# Fitting a nanobody to a transposase zinc-binding domain-containing protein

How can one binder satisfy a surface that is both greasy and charged? The target here was a transposase zinc-binding domain-containing protein from Actinobacteria bacterium 13_2_20CM_2_71_6. Its site mixed nonpolar and charged helical side chains with a proline-rich loop, so a binder had to cover hydrocarbon without stranding polar groups.

Target sequence: MTGGFSGDTAAVNPIAEIFDFAGQVTGQPPTRVEIQLAVRAVCVHAAESWQHGMFCANCHVRFPCRLHRWGCRVLAAAGWSEETVAAVCADFRRTGCPPWELPPTESGTA

Starting nanobody (VHH): QVQLVESGGGLVQPGRSLRLSCAASGYTVSNYANAWYRQAPGKQRELVASIFRSGNTNYADSVKGRFTISRDNGKNTVYLQMNSLKPEDTAVYYCNVNLGGYWGQGTQVTVSS

Predicted structure:
Amino acid sequence: MTGGFSGDTAAVNPIAEIFDFAGQVTGQPPTRVEIQLAVRAVCVHAAESWQHGMFCANCHVRFPCRLHRWGCRVLAAAGWSEETVAAVCADFRRTGCPPWELPPTESGTA
Amino acid sequence: QVQLVESGGGLVQPGRSLRLSCAASGYTVSNYANAWYRQAPGKQRELVASIFRSGNTNYADSVKGRFTISRDNGKNTVYLQMNSLKPEDTAVYYCNVNLGGYWGQGTQVTVSS
């Protein structure tokens, strides 16, 4: 019932637990800045595969690191699914385009 | 100044379709992530659909297969095509830039028989 061959105990993933818990919490939504920082955190502190496990690409500790977990908690509170977090991270890895950058960073665009 | 103006909401019967538009100014829609959120009465605001700078999209489970986000770079507009509408889709829909940045005023969608 481990290793994903059975569905009964598939919830040993600490990221999945974050999204399960956040779905039960009601409260004030994260601020715009918190969401921006959370998106950066999950994308920069992404999983990196090694022969003996998954490690944080930025911290080099076992994935998920504290900042990745924090980012997931913020995004879950903002209404994101685990799949959305994974999608945005994969998009950043593929393209190098930071999804956390804000328009308008130029003071004269308004 | 970033401005987002939603339009296209209304009252429709279950099973019908609507297309929401978000006319953006003050930035180029293709240079940033854009999203649609919705908020039903008494509920928290929910991310419904996102389109990334790359053109990749993502959706909430509750709308997958029914809703499609797109953009028209020539009109600097983001769209949400909503098919097979259900009463539980009733909400104010908000256009958003950068997945949490600036918000529009919202457009009401009501799905009722």

Every structure and effect on binding described here came from computation rather than experiment. Residues are numbered sequentially along each chain, not by an antibody scheme.

In the starting model, the nanobody's CDR2 lay along the target helix bearing Thr84, Ala87, Val88 and Asp91. CDR1 and CDR3 met the target loop at Leu102 and Pro103, and CDR3 also reached the target's Trp80. Each variant was built on and compared with the running best, initially the starting design. All mutations were in the binder.

## 1. Y32I and S54H

Together, Y32I in CDR1 and S54H in CDR2 were predicted to diminish binding. The binder's Tyr32 had rested on the target's Leu102 and Pro103, while its Ser54 hydrogen-bonded to the target's Asp91. Losing the ring or the small hydroxyl could have mattered, but the variant could not be placed reliably.

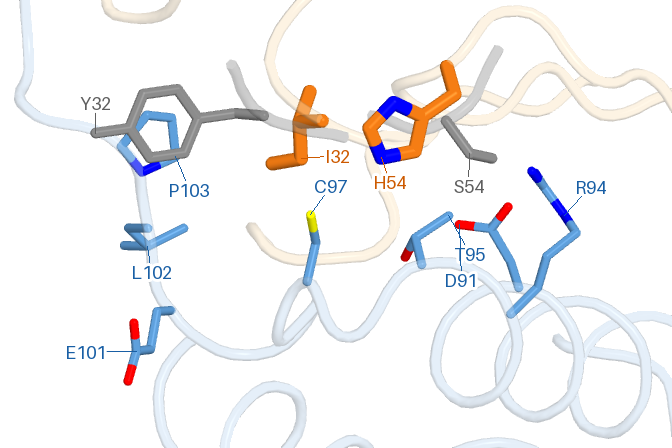
Y32I and S54H near the target's Leu102, Pro103 and Asp91, with old side chains gray, new ones orange and target residues blue. Only one of the repeated predictions is pictured each time, with dashes for its possible hydrogen bonds; the text goes by what most predictions agree on, which may be fewer bonds.

## 2. S54A and G100P

Pairing S54A with G100P in CDR3 scored below the running best. Alanine lacks the hydroxyl that bonded to the target's Asp91, and proline restricts a backbone where glycine had only grazed the target's Arg32 and Ile35. The binding mode became uncertain, and neither mutation could be singled out.

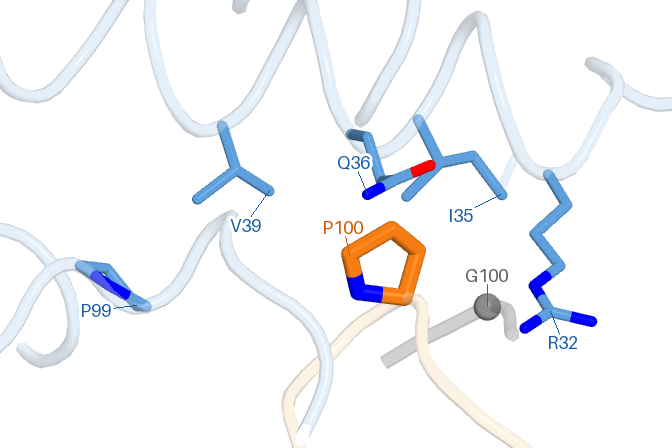
G100P beside the target's Arg32, Ile35 and Gln36.

## 3. Y32R

With Y32R alone, predicted affinity fell. No dependable pose emerged, but a flexible, charged side chain was plausibly a poorer cover than an aromatic ring for the target's nonpolar Leu102 and Pro103.

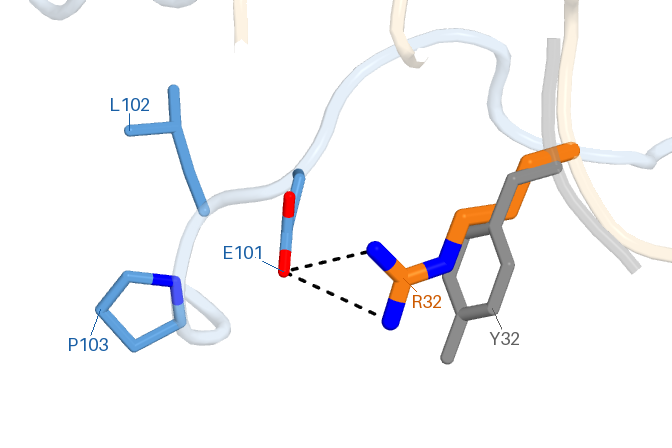
Y32R near the target's Glu101, Leu102 and Pro103.

## 4. F52P and G101Y

The combination of F52P in CDR2 and G101Y in CDR3 was predicted to diminish binding. Proline removed a ring that had covered the target's Ala87, Val88 and Asp91, while tyrosine added bulk where glycine had brushed the target's Arg32. Without a trustworthy pose, their effects could not be separated.

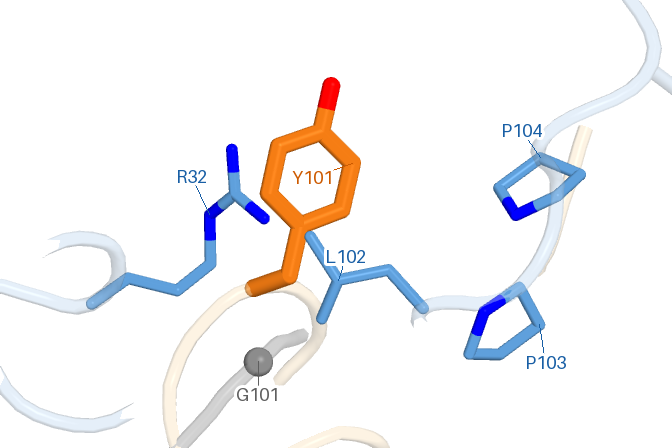
G101Y near the target's Arg32, Leu102 and Pro103, with the variant laid onto the earlier pose.

## 5. F52Q

F52Q scored below the running best. The model did not settle on a placement, though a polar amide would be expected to suit the target's Ala87 and Val88 less well than a hydrophobic ring.

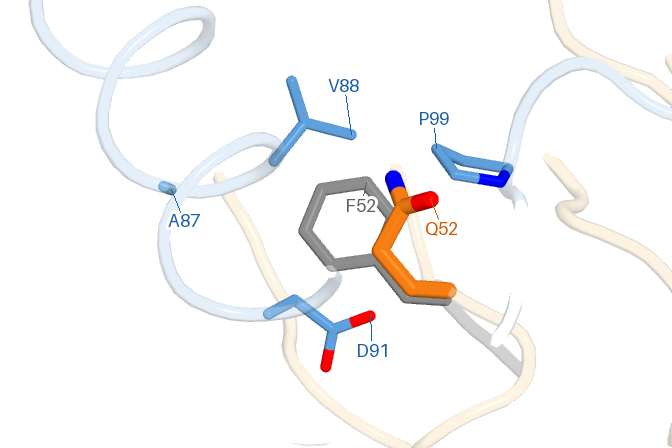
F52Q near the target's Ala87, Val88 and Asp91, with the variant superimposed on the earlier pose.

## 6. Y59I and L99K

When Y59I in CDR2 accompanied L99K in CDR3, predicted affinity fell. The binder's Tyr59 had made no lasting target contact, whereas its Leu99 had leaned against the target's Trp80. Putting a charge into that hydrophobic contact was a possible cause, but the pose was uncertain and the mutations were never tested apart.

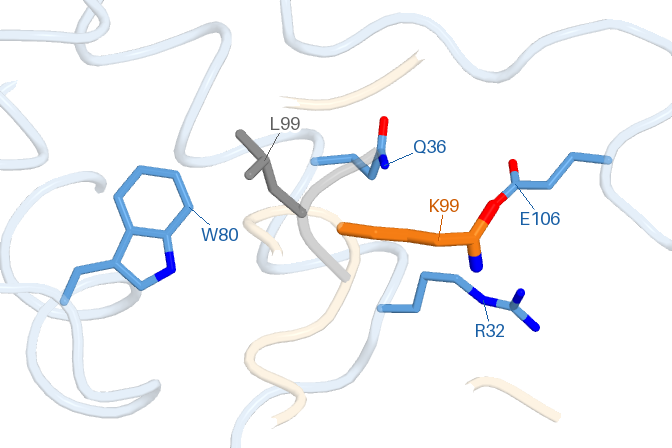
L99K beside the target's Trp80, Arg32 and Gln36.

## 7. N58R

N58R in CDR2 was predicted to diminish binding. The asparagine had hydrogen-bonded to the target's Thr84 and touched Ala87 on the same helix. Arginine may have been too long for that fit, and the target's nearby acidic Glu83 did not secure a reliable pose.

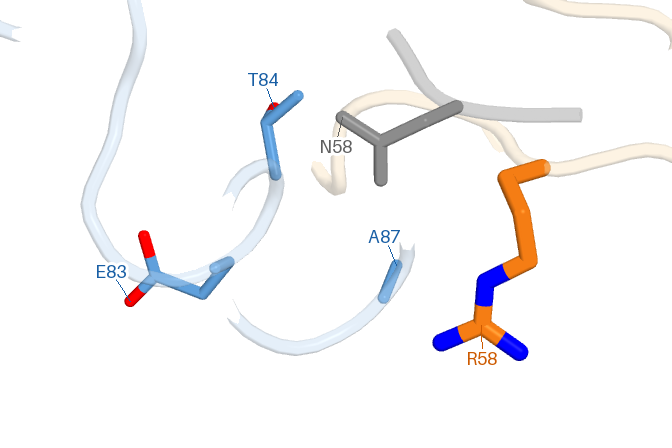
N58R near the target's Glu83, Thr84 and Ala87.

## 8. F52V

F52V scored below the running best, and its placement was unresolved. Valine is hydrophobic but short and branched close to the backbone, so it may have lacked the reach to cover the target's Ala87 and Val88.

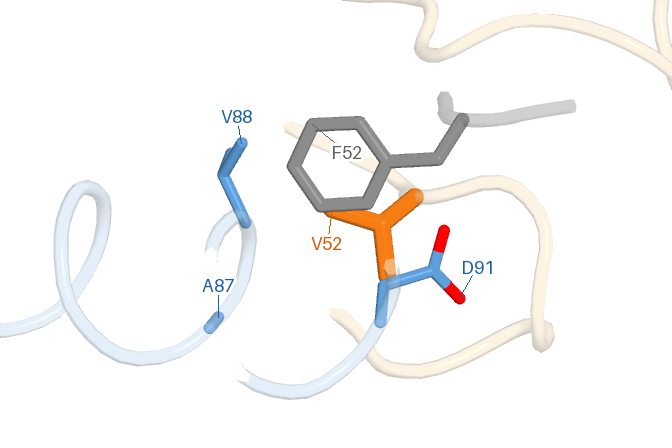
F52V facing the target's Ala87, Val88 and Asp91.

## 9. F52L and G100Y

With F52L and G100Y, predicted affinity rose sharply. The binder's Leu52 kept phenylalanine's contacts on the target helix. Where glycine had offered almost nothing, Tyr100 nestled among the target's Arg32, Ile35, Gln36, Val39, Trp100 and Leu102, and hydrogen-bonded to the backbone of that tryptophan.

The binder's Tyr102 also gained a hydrogen bond to the target's Pro103 backbone and contact with the target's Thr105. The contacts suggested that filling empty space beside CDR3 drove the gain, although neither mutation was isolated. Both were carried forward.

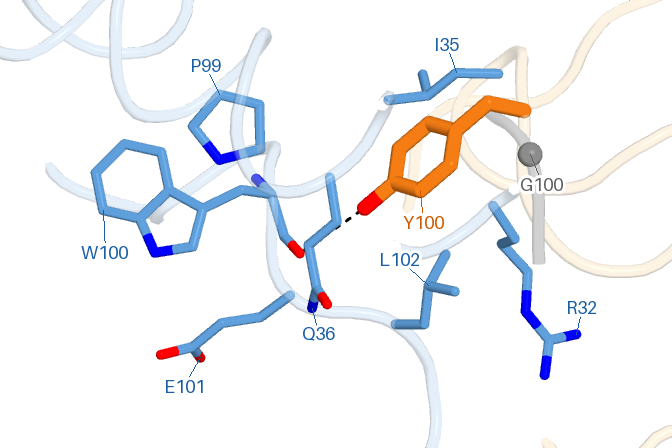
G100Y among the target's Arg32, Ile35, Gln36, Trp100 and Leu102.

## 10. Y32F and S54Y

The pair Y32F and S54Y scored below the new running best. The binder's Phe32 preserved the contacts with the target's Leu102 and Pro103. Ser54 had by now bonded to the target's Asp91 through both backbone and side chain, but its replacement lost those bonds and lay against the target's Arg94. That loss was the likelier explanation.

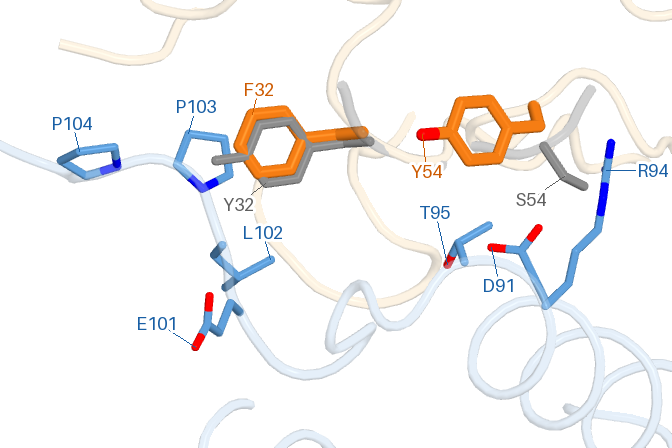
Y32F and S54Y near the target's Leu102, Pro103, Asp91 and Arg94.

## 11. R53I

R53I in CDR2 was predicted to boost binding. Arginine had touched only the target's Cys97. Isoleucine kept that contact, added the target's Thr95, and formed a backbone hydrogen bond to the target's Asp91. A compact nonpolar side chain apparently let the loop sit more snugly at the end of the helix. This variant became the running best.

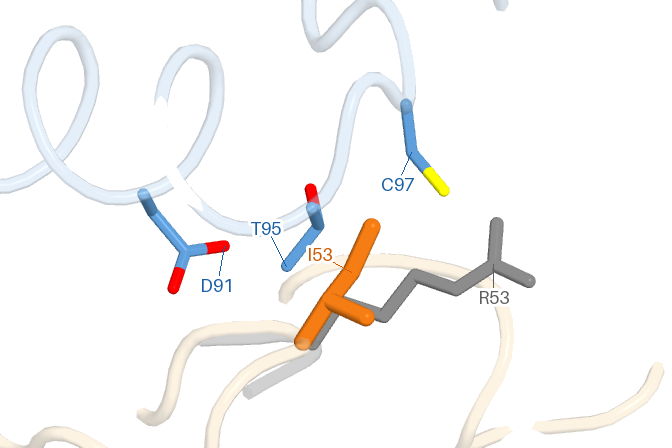
R53I beside the target's Asp91, Thr95 and Cys97.

## 12. S54I and N98K

After S54I and N98K in CDR3, predicted affinity fell steeply. The binder's Ser54 had bonded to the target's Asp91, and its Asn98 to the backbone of the target's Pro99 and Glu101. Isoleucine has no hydroxyl and lysine cannot mimic a short amide, so both anchors were probably disturbed. No credible pose remained to check this.

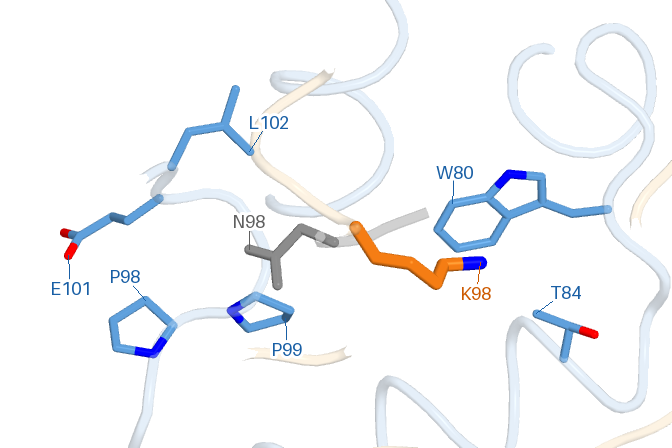
N98K near the target's Pro99, Glu101 and Leu102, with the variant laid onto the earlier pose.

## 13. Y32V and N98D

Y32V with N98D scored far below the running best and left the placement in doubt. Valine offered less surface to the target's Leu102 and Pro103. Aspartate matches asparagine in size, but cannot donate hydrogen bonds to backbone carbonyls and might be repelled by the target's Glu101. Either mutation could have contributed.

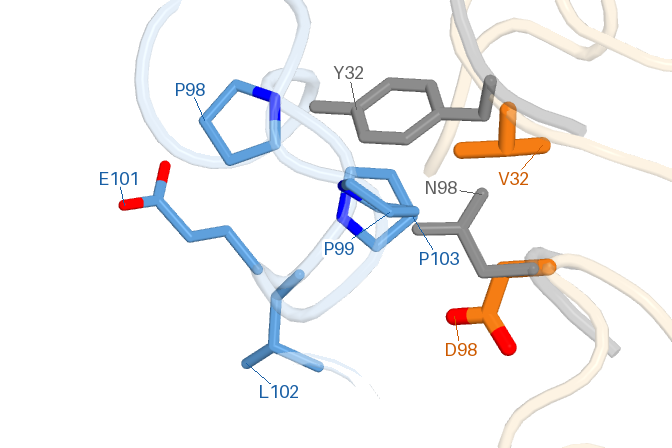
N98D and Y32V near the target's Pro99, Glu101, Leu102 and Pro103.

## 14. N34M and L52F

Combining N34M in CDR1 with L52F, a return to the original residue, was predicted to boost binding. Binder position 34 made no steady target contact before or after, and position 52 kept the same partners, so local contacts did not explain the gain.

CDR3 did shift. The binder's Tyr100 gave up side-chain contact with the target's Val39 and Trp100, but reached the target's Trp80 and bonded to its Pro99 backbone. The backbone of the binder's Gly101 also bonded to the target's Arg32. Both mutations were kept, with the credit undivided.

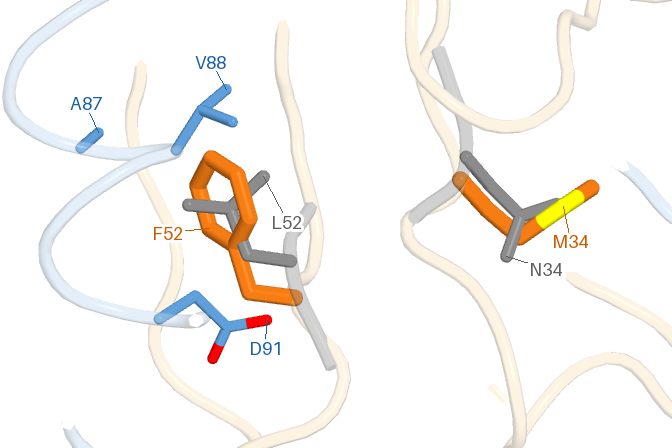
L52F and N34M, shown with the target's Ala87, Val88 and Asp91.

## 15. Y32R

Tried again on the updated design, Y32R scored below the running best. This time a pose was available: arginine hydrogen-bonded to the target's Glu101 backbone but abandoned the neighbouring Leu102 and Pro103. The binder's Tyr102 also lost touch with the target's Arg32. The new bond, and added contacts with the target's Glu83 and Thr84, apparently could not repay the lost packing.

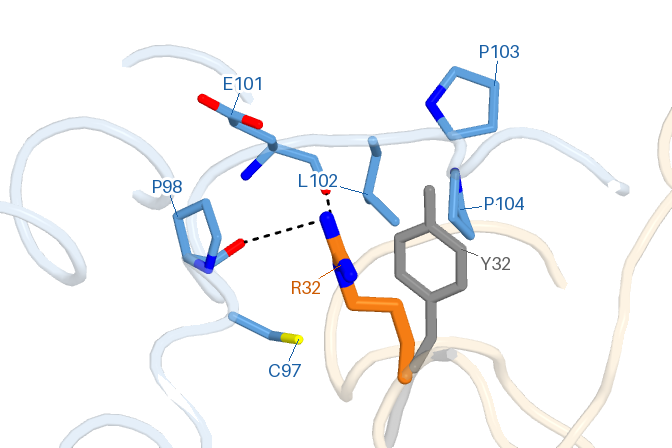
Y32R beside the target's Glu101, Leu102 and Pro103.

## 16. Y100A

Y100A was predicted to diminish binding greatly. Alanine retained only the contact with the target's Ile35, losing the rest of tyrosine's packing and its hydrogen bonds. The binder's Gly101 released the target's Arg32, and the framework's Asp61 came near the target's like-charged Glu83. A new bond from the binder's Tyr37 to the target's Trp80 did not compensate. This single mutation showed how much the modelled interface depended on Tyr100.

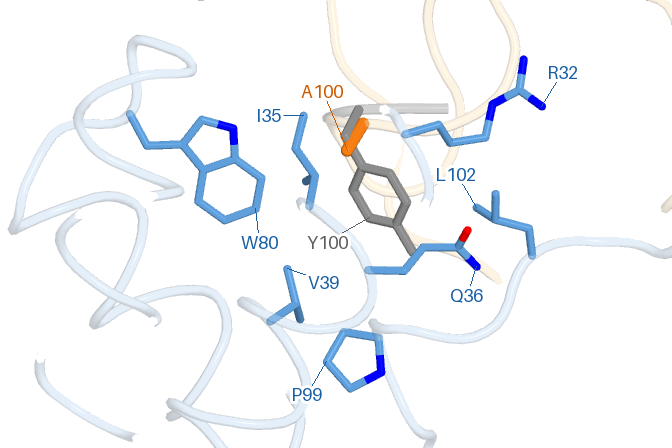
Y100A among the target's Arg32, Ile35, Gln36, Trp80 and Leu102.

## 17. N98R and Y100F

With N98R and Y100F, predicted affinity fell a long way. The nanobody adopted a different pose, its Arg98 forming a salt bridge with the target's Glu48 and its Phe100 meeting the target's Phe92. Removing the amide and hydroxyl may have released CDR3 from the target loop, though the hydroxyl's own worth was not isolated.

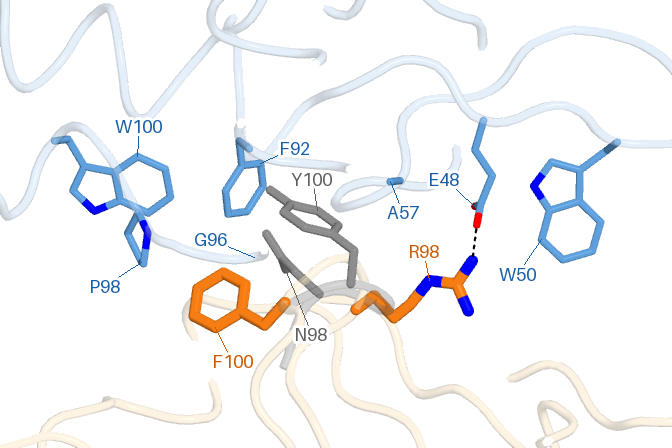
Y100F and N98R with the target's Glu48 and Phe92, the old binder laid onto the new pose.

## 18. Y27I and Y102E

Y27I in CDR1 plus Y102E in CDR3 scored far below the running best. The binder's Ile27 still touched the target's Pro103. Its Glu102, however, only skimmed the target's Arg32 and Thr105, losing tyrosine's hold on the target's Leu102 and Pro103. The binder's Tyr32 and Tyr100 also shed contacts, and its Asp61 approached the target's Glu83. Losing the CDR3 ring seemed the main cost, despite the positive charge available to glutamate.

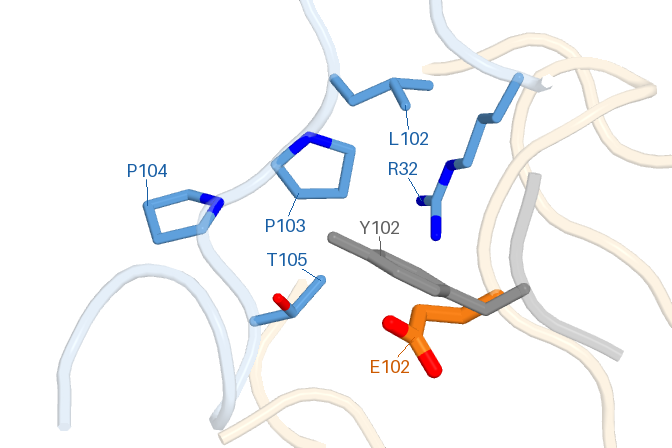
Y102E near the target's Arg32, Leu102, Pro103 and Thr105.

## 19. Y32M and F52R

Y32M together with F52R was predicted to diminish binding substantially. Both replaced rings with flexible chains, one facing the target's Leu102 and Pro103, the other bringing charge to its Ala87 and Val88. No reliable pose was found, so the blame could not be apportioned.

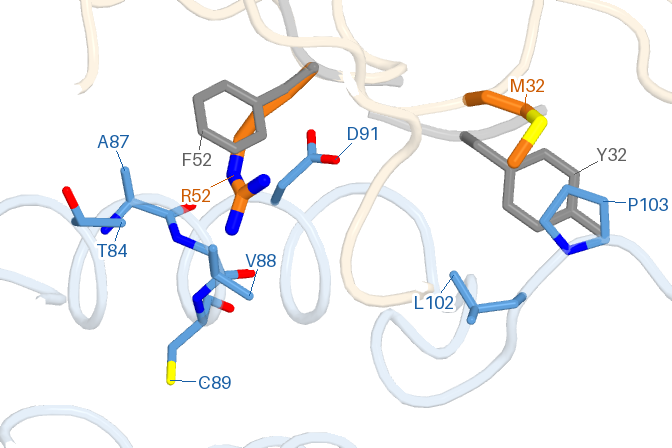
F52R and Y32M near the target's Ala87, Val88, Leu102 and Pro103, with the variant laid onto the earlier pose.

## What the target wants from a binder

The best design overall was variant 14, carrying N34M, R53I and G100Y, with Phe52 restored. It scored far above the start, and its interface was predicted with confidence.

Final sequence: QVQLVESGGGLVQPGRSLRLSCAASGYTVSNYAMAWYRQAPGKQRELVASIFISGNTNYADSVKGRFTISRDNGKNTVYLQMNSLKPEDTAVYYCNVNLYGYWGQGTQVTVSS

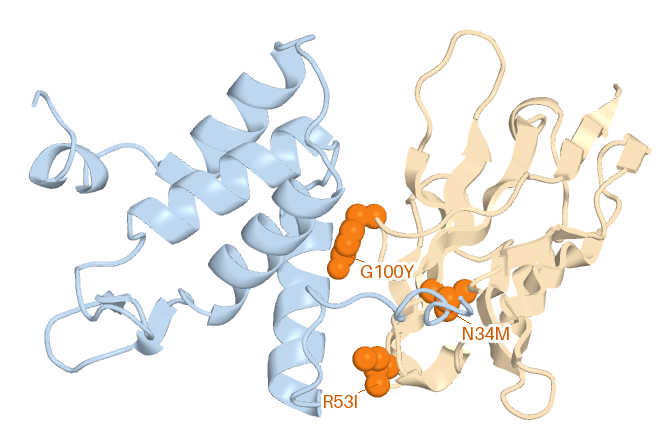
The final complex, with the target pale blue, the binder pale orange and side chains differing from the start as orange spheres.

The predictions favor an aromatic CDR3. The binder's Tyr100 filled the space between the target's Arg32, Ile35, Gln36, Trp80 and Leu102 while bonding to the loop backbone. The binder's Tyr32 and Tyr102 both lay against the target's Leu102 and Pro103, and its Leu99 covered the target's Trp80.

In CDR2, the predictions favor a sizeable hydrophobic residue at position 52, phenylalanine or possibly leucine, and isoleucine over arginine at 53. Small polar side chains appeared to suit the hydrogen-bonding positions: the binder's Ser54 for the target's Asp91, and its Asn98 for the target's loop backbone. That evidence came from paired mutations, as did the support for Met34.

The predictions argue against shrinking the binder's Tyr100, putting a short or polar residue at 52, or trading these rings and hydrogen-bond donors for charged side chains. Although the site carried several charges, the favored design relied on close packing and well-placed hydrogen bonds.